Biochemist: One lysine stands out at this site, in a target loop where the antibody's heavy and light chains both reach it. The target is a putative quinol monooxygenase from Plasticicumulans sp.

Target sequence: MLTVIARIEARPEFAACLKQAMLALLAPTRAEPGCLAYELLESSDDPALIFFHERWADRDALEAHWQSAHLLAYRDATKGWIDRRELTVLRPVEP

Starting Fv, numbered sequentially along each chain: VH: DVQLQESGPSLVKPSQTLSLTCSVTGDSISSNAWSWIRKFPGNRLEYMGYVYYRDSTRYNPSLKSRISITRDTSKNQYYLDLNSVTTEDTATYYCANITLDYWGQGTLVTVSA VL: DIVLTQSPATLSVTPGNSVSLSCRASQSVFAFLHWYQQKSHESPRLLIKYAKTLNSGIPSRFSGSGSGTDFTLSINSVETEDFGMYFCQQDLNELTTFGGGTKLEIK

The two are predicted to dock like this:
């Protein structure tokens, strides 16, 4: 099981339209095989600072997501709206 | 069918401003972001920057204040201005969309005294 | 900035043989790495998008693999029309960057 934290700093003038495009990702992503959780979050203090918090069954599911038509269309449509994107892929610490 | 075509001078003198036009057909430039890329002698590609929605721009830091990318949606054209050129700015210049899947044919600009 | 390092700089091959071209990123770009071909006097041509997805109209002898920092473009049974320059390009963040290129030439 993998956790992904995607930290996105929007260009401020595009933050609202970016969030609308991000909202449109939720349903098709949650329907993907191996998607266990997919949440869109925003900073309570900075409307241009946005996060995805994701849970994926395994690496194959996550890599299939990165190749998905809906994610690729989203990245193409939102190119130029984002200042910085950081993705962190995490797994549980095992006892 | 999106098509891009570069136009402008093929020879520019050092210290002058290099000015190029990209003409776009098959799509409106107001609905997307539009890039300039150059290829140096020796085959190195450099992404120069783009112009986007509401004339928002982003430039390669290596070009700093020398570069300006602007657009005219009524002509469906966008432009590159590169100030204070040197012989190191000799390159083939390309216009392209933001996803770099549609490119112009390229135009060679030589900077020479 | 994310630096892409391509190797080898030049690769000589006899037509009919298979080759692999390498692109290494200075930090993870996940799957957001693309491959271009440029022949003499032509514009760059998108071959592979998002590390593995063959672009429309590209022959199936081209394929891409890798994720994170290490990426490979493979050409199965090289044809004479395949000689030219090959570039990797990343678009994870900010302004896009290109690798230094690999020249594929006839042996």
């Amino acid at each position: 099981m993998l956790t992904v934290i995607a930290r996105i700093e929007a260009r401020p003038e595009f933050a609202a339209c970016l969030k609308q495009a991000m909202l449109a990702l939720l349903a098709p992503t949650r329907a993907e095989p191996g998607c266990l959780a997919y949440e869109l979050l925003e900073s309570s203090d900075d409307p241009a600072l946005i996060f995805f918090h994701e849970r994926w069954a395994d690496r194959d599911a996550l890599e299939a997501h990165w190749q998905s038509a809906h994610l690729l269309a989203y990245r193409d449509a939102t190119k130029g709206w984002i200042d910085r994107r950081e993705l962190t892929v995490l797994r549980p610490v095992e006892p | 069918d999106v098509q891009l075509q570069e136009s402008g001078p093929s020879l520019v003198k050092p210290s002058q401003t290099l000015s190029l036009t990209c003409s776009v057909t098959g799509d409106s430039i107001s609905s997307n972001a539009w890039s300039w890329i150059r290829k140096f002698p020796g085959n190195r590609l450099e992404y120069m920057g783009y112009v986007y929605y509401r004339d928002s721009t982003r430039y390669n830091p290596s070009l700093k204040s020398r570069i300006s990318i602007t657009r005219d949606t009524s002509k469906n054209q966008y432009y590159l201005d590169l100030n204070s050129v040197t012989t190191e700015d000799t390159a083939t210049y390309y216009c392209a969309n933001i996803t770099l899947d549609y490119w112009g044919q390229g135009t060679l600009v030589t900077v020479s005294a | 900035d994310i630096v892409l390092t391509q190797s080898p700089a030049t690769l000589s091959v006899t037509p009919g043989n298979s080759v692999s071209l390498s692109c290494r990123a200075s930090q993870s770009v996940f799957a957001f790495l693309h491959w271009y071909q440029q022949k003499s006097h032509e514009s760059p041509r998108l071959l592979i998008k998002y590390a593995k997805t063959l672009n429309s109209g590209i022959p199936s002898r081209f394929s891409g693999s890798g994720s994170g920092t290490d990426f490979t473009l493979s050409i199965n049974s090289v044809e004479t029309e395949d000689f030219g320059m090959y570039f990797c390009q990343q678009d994870l963040n900010e302004l896009t960057t290109f690798g230094g290129g690999t020249k594929l030439e006839i042996k």

Structural biologist: That is target Lys79. All structures here are models, and computation alone decides whether a mutation strengthens binding, weakens it or leaves it alone. The current best design is the parent.

Biochemist: The opening round combines light Phe30→Asn, Leu92→Phe and Asn93→Arg.

Structural biologist: Phe30 rests on target Trp66 and Leu87, while Leu92 and Asn93 hydrogen-bond to target Arg85. Predicted affinity is lower, and no reliable pose emerges. Losing an aromatic contact or adding positive charge beside arginines could hurt, but no single mutation can be blamed.

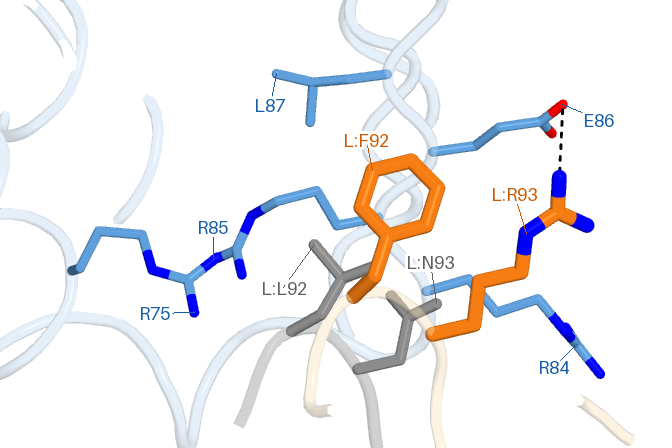
Light Asn93→Arg and Leu92→Phe near target Arg84, Arg85 and Leu87, with old side chains gray, new ones orange and target residues blue. In every panel, a dashed line is a polar contact in that particular model; the text counts only contacts that most of the models share.

Biochemist: What about heavy Ser56→Asp?

Structural biologist: The serine hydrogen-bonds to target Arg11 and Glu13 and touches Phe14. The variant is predicted to bind more weakly, with its placement uncertain. Glu13 may repel the carboxylate.

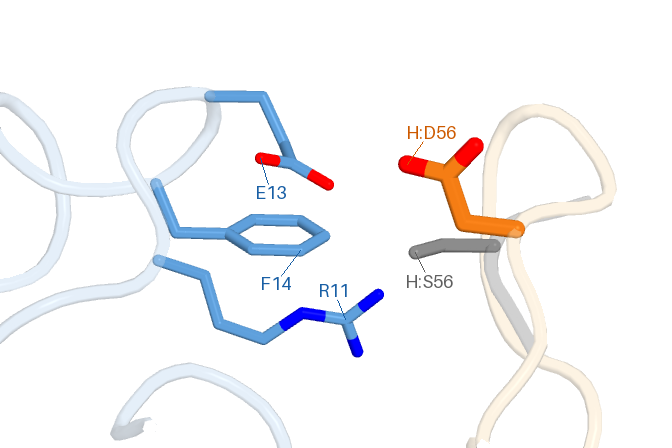
Heavy Ser56→Asp, overlaid on the parent's pose, near target Arg11, Glu13 and Phe14.

Biochemist: And light Asn93→Asp?

Structural biologist: Asn93 hydrogen-bonds to the backbone of target Arg85. This is a predicted loss, without a dependable pose. Aspartate lacks the amide's hydrogen-bond donor, which may matter here.

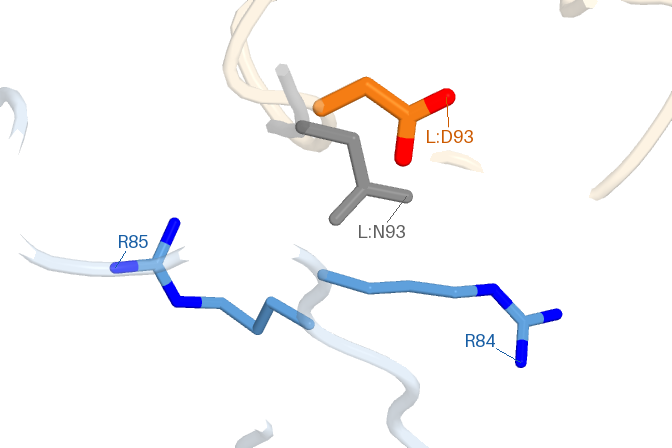
Light Asn93→Asp beside target Arg84 and Arg85.

Biochemist: How does heavy Arg54→Ser fare?

Structural biologist: The arginine only grazes target Glu13. Predicted affinity is higher, so this becomes the parent. Serine makes no lasting contact, leaving the gain unexplained.

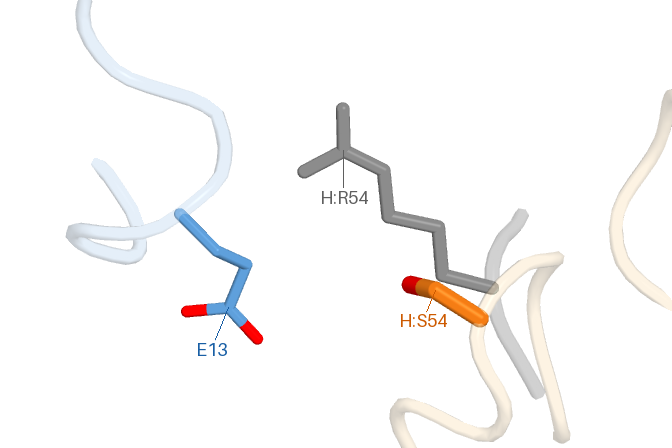
Heavy Arg54→Ser near target Glu13.

Biochemist: And heavy Ser56→Asp on this parent?

Structural biologist: Ser56 still bonds to target Arg11 and Glu13. The predicted loss is large, and the pose again unresolved. Repulsion from Glu13 remains a plausible cause.

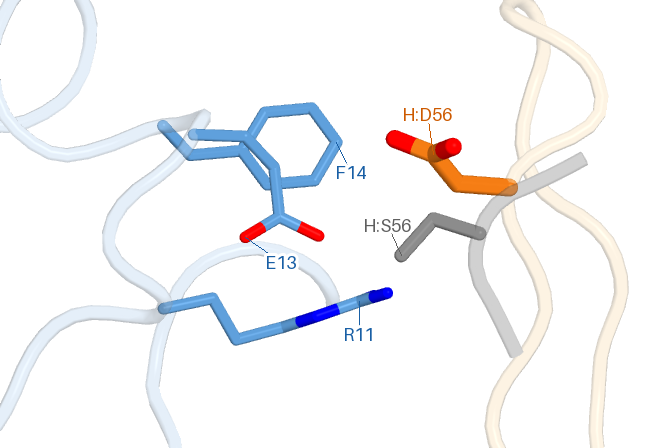
Heavy Ser56→Asp with target Arg11, Glu13 and Phe14.

Biochemist: What does light Ala31→Asp do?

Structural biologist: Alanine lies against target Trp66. The variant is predicted to bind more tightly and is carried forward. Asp31 forms a salt bridge with target Arg75, probably the source of the gain. Elsewhere, light Leu92 settles against target Arg85, and light Ser67 loses a hydrogen bond to target Glu63.

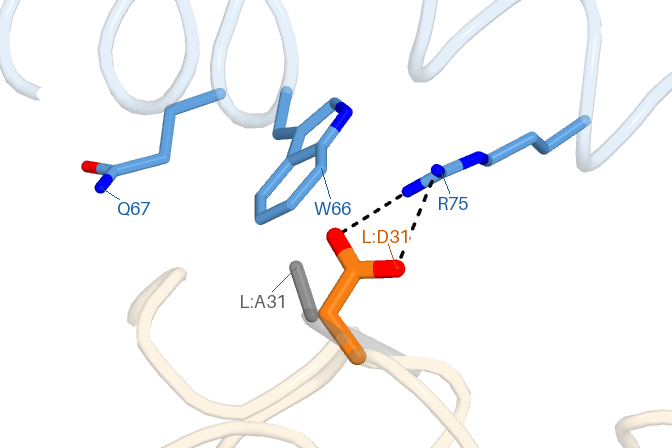
Light Ala31→Asp among target Trp66, Gln67 and Arg75.

Biochemist: Next is light Tyr50→Ile.

Structural biologist: The ring packs against target Leu72 and Arg75. Predicted affinity is much lower, and the complex cannot be placed reliably. A branched side chain probably cannot replace that broad, flat surface on the helix.

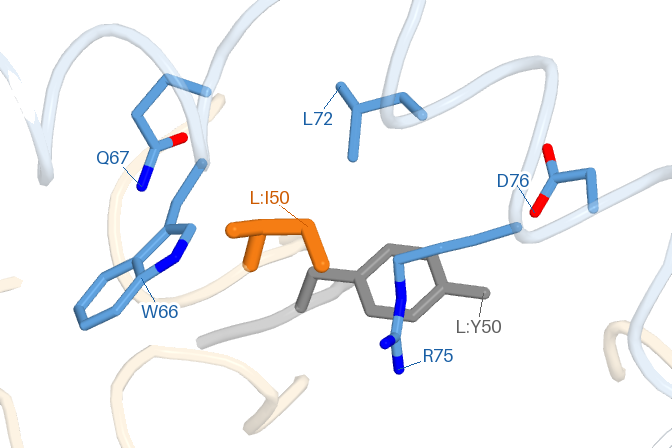
Light Tyr50→Ile near target Leu72, Arg75 and Asp76.

Biochemist: What about light Asn93→Gln?

Structural biologist: Asn93 touches target Arg84 and bonds to the Arg85 backbone. The result is a predicted loss. Glutamine keeps both interactions, and light Asp31 even picks up target Trp66, so the contacts offer no explanation.

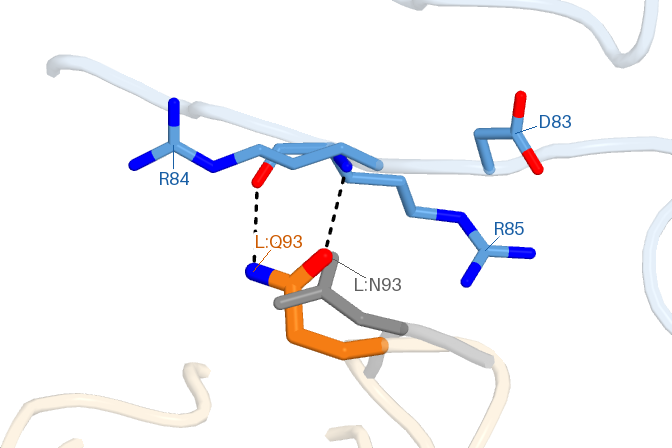
Light Asn93→Gln alongside target Asp83, Arg84 and Arg85.

Biochemist: And light Asp91→Ser?

Structural biologist: Asp91 makes a salt bridge with target Lys79, while its backbone bonds to target Arg85. The mutant is predicted to bind far more weakly and has no trustworthy pose. Serine could keep the backbone bond, so the missing charge is the likelier cause.

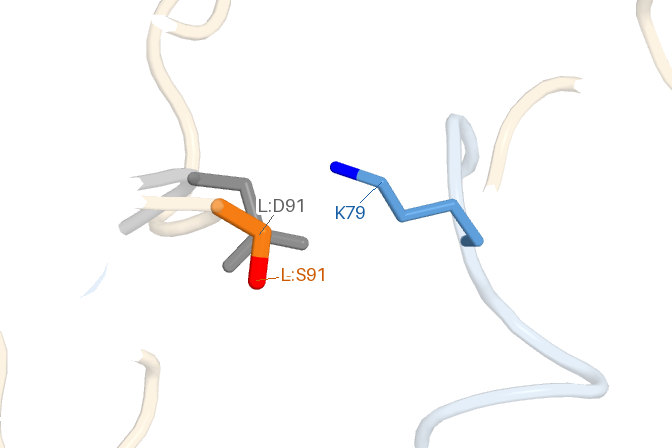
Light Asp91→Ser, overlaid on the parent's pose, beside target Lys79.

Biochemist: What happens with light Asn93→Trp?

Structural biologist: Asparagine again starts against target Arg84 and the Arg85 backbone. A large predicted loss follows, with no clear pose. Since aspartate and glutamine also fall short, this strand seems to favor a short, neutral amide.

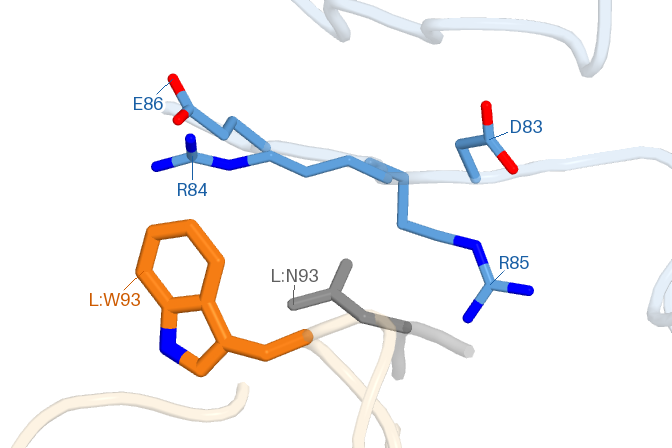
Light Asn93→Trp near target Arg84, Arg85 and Glu86.

Biochemist: Now heavy Ser56→Asn together with light Leu92→Asn.

Structural biologist: Ser56 bonds to target Arg11 and Glu13; Leu92 lies against target Arg85 and bonds to it through its own backbone. Predicted affinity is far lower, and the arrangement is uncertain. Position 56 may need serine's compact hydroxyl, or 92 a nonpolar surface; this round cannot separate them.

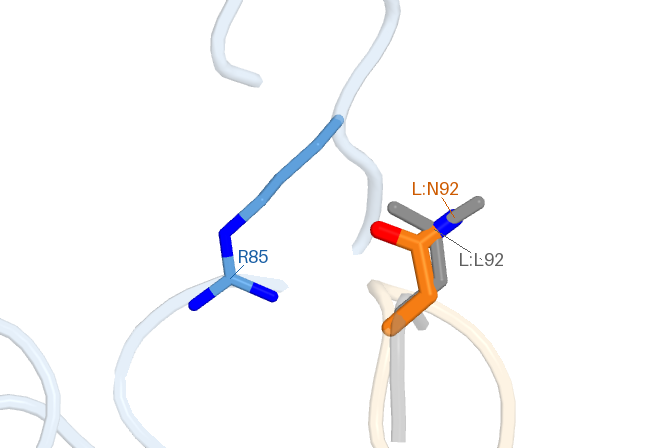
Light Leu92→Asn, overlaid on the parent's pose, beside target Arg85.

Biochemist: And light Leu92→Phe with light Thr96→Asp?

Structural biologist: Leu92 has those same Arg85 contacts, and Thr96 has no steady partner. The pair brings a predicted gain, and both are kept. Phe92 retains the backbone bond and extends its packing to target Leu87, while Asp96 forms a salt bridge with target Lys79. Nearby, heavy Ile98 gains a backbone bond to that lysine and heavy Thr99 leaves it. Wider packing and charge pairing could each help, but neither is isolated.

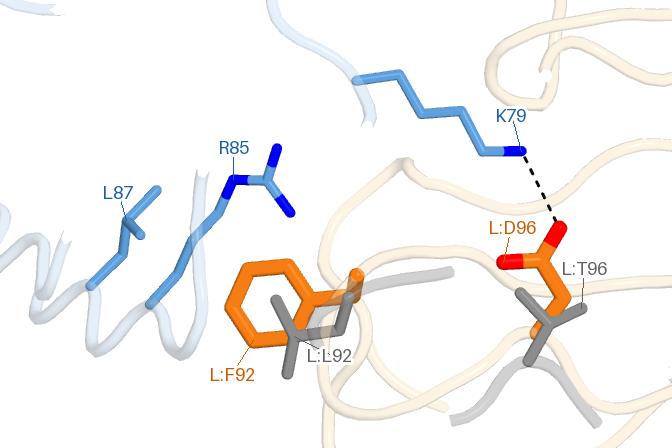
Light Leu92→Phe and Thr96→Asp with target Lys79, Arg85 and Leu87.

Biochemist: What of heavy Tyr52→Arg?

Structural biologist: Tyrosine packs against target Phe14 and Trp81 and hydrogen-bonds to the latter. Predicted affinity is lower. Arginine touches both rings but loses the bond, and its charge may suit this aromatic patch poorly.

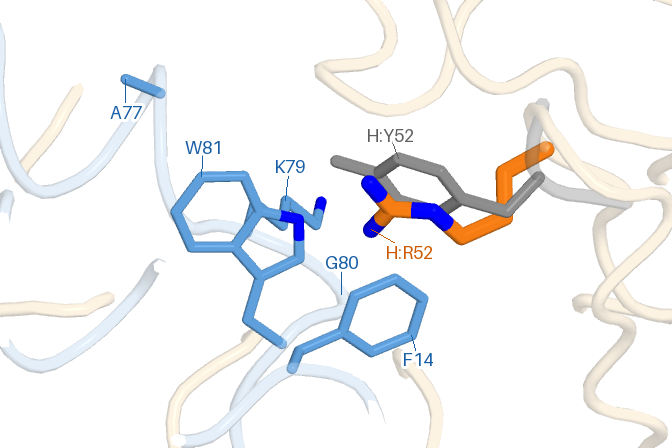
Heavy Tyr52→Arg near target Phe14, Gly80 and Trp81.

Biochemist: How about heavy Tyr52→Thr, heavy Ser54→Lys and light Phe32→Tyr together?

Structural biologist: Tyr52 has the contacts just described, Ser54 brushes target Phe14, and Phe32 rests on target Arg75 and Arg85. The combination is predicted to bind more tightly and becomes the parent. Thr52 keeps only Phe14, Lys54 lies against target Glu13 and Phe14, and Tyr32 adds a hydrogen bond to Arg85. Heavy Ser56 loses its Arg11 bond and Phe14 contact. The additions may outweigh the losses, though no mutation earns the credit alone.

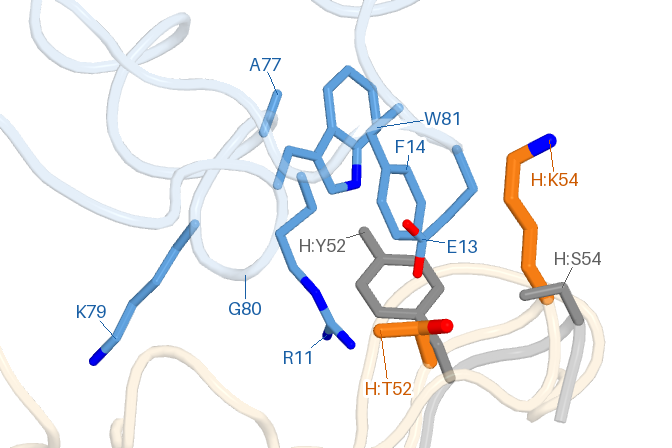
Heavy Tyr52→Thr and Ser54→Lys near target Glu13, Phe14 and Trp81.

Biochemist: And heavy Thr99→Ile?

Structural biologist: Threonine sits against target Asp76. Predicted affinity is essentially unchanged, so the parent stays. Isoleucine also reaches target Lys79, apparently to little effect.

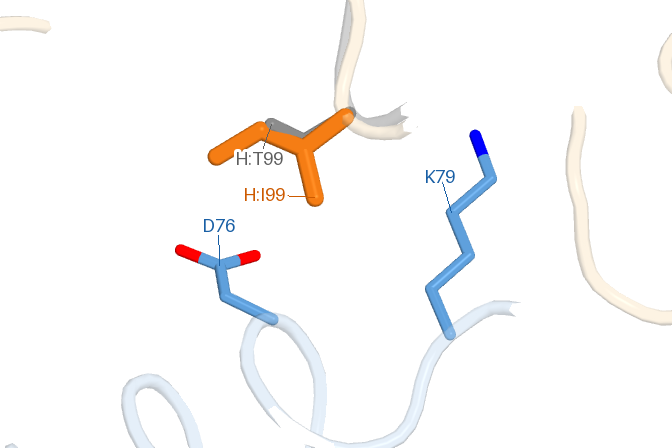
Heavy Thr99→Ile beside target Asp76 and Lys79.

Biochemist: Which design comes out best?

Structural biologist: The one with heavy Tyr52→Thr and Arg54→Lys, by way of serine, plus light Ala31→Asp, Phe32→Tyr, Leu92→Phe and Thr96→Asp. It is predicted to bind far more tightly than the start, with a confidently modelled interface.

Its sequence: VH: DVQLQESGPSLVKPSQTLSLTCSVTGDSISSNAWSWIRKFPGNRLEYMGYVTYKDSTRYNPSLKSRISITRDTSKNQYYLDLNSVTTEDTATYYCANITLDYWGQGTLVTVSA VL: DIVLTQSPATLSVTPGNSVSLSCRASQSVFDYLHWYQQKSHESPRLLIKYAKTLNSGIPSRFSGSGSGTDFTLSINSVETEDFGMYFCQQDFNELDTFGGGTKLEIK

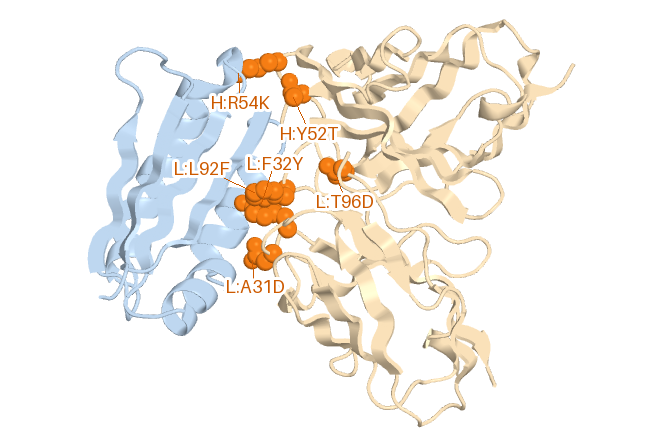
The final complex, target pale blue and binder pale orange, with side chains that differ from the start as orange spheres.

Biochemist: So what does this target want from a binder?

Structural biologist: The predictions favor acids facing its basic residues: light Asp31 at target Arg75, and light Asp91 and Asp96 at target Lys79. They also favor aromatic cover, with light Tyr50 on target Leu72 and Arg75, Phe30 on Trp66 and Leu87, and Tyr32 and Phe92 around Arg85. Support for Asp96, Tyr32, Phe92 and Phe30 comes only from combined mutations. Small, neutral polar side chains suit light 93, where asparagine meets the target's strand, and heavy 56, where serine meets Glu13.

The predictions argue against aspartate at those last two positions, longer or bulkier residues at light 93, arginine at heavy 52, and giving up the ring at light 50 or the charge at light 91.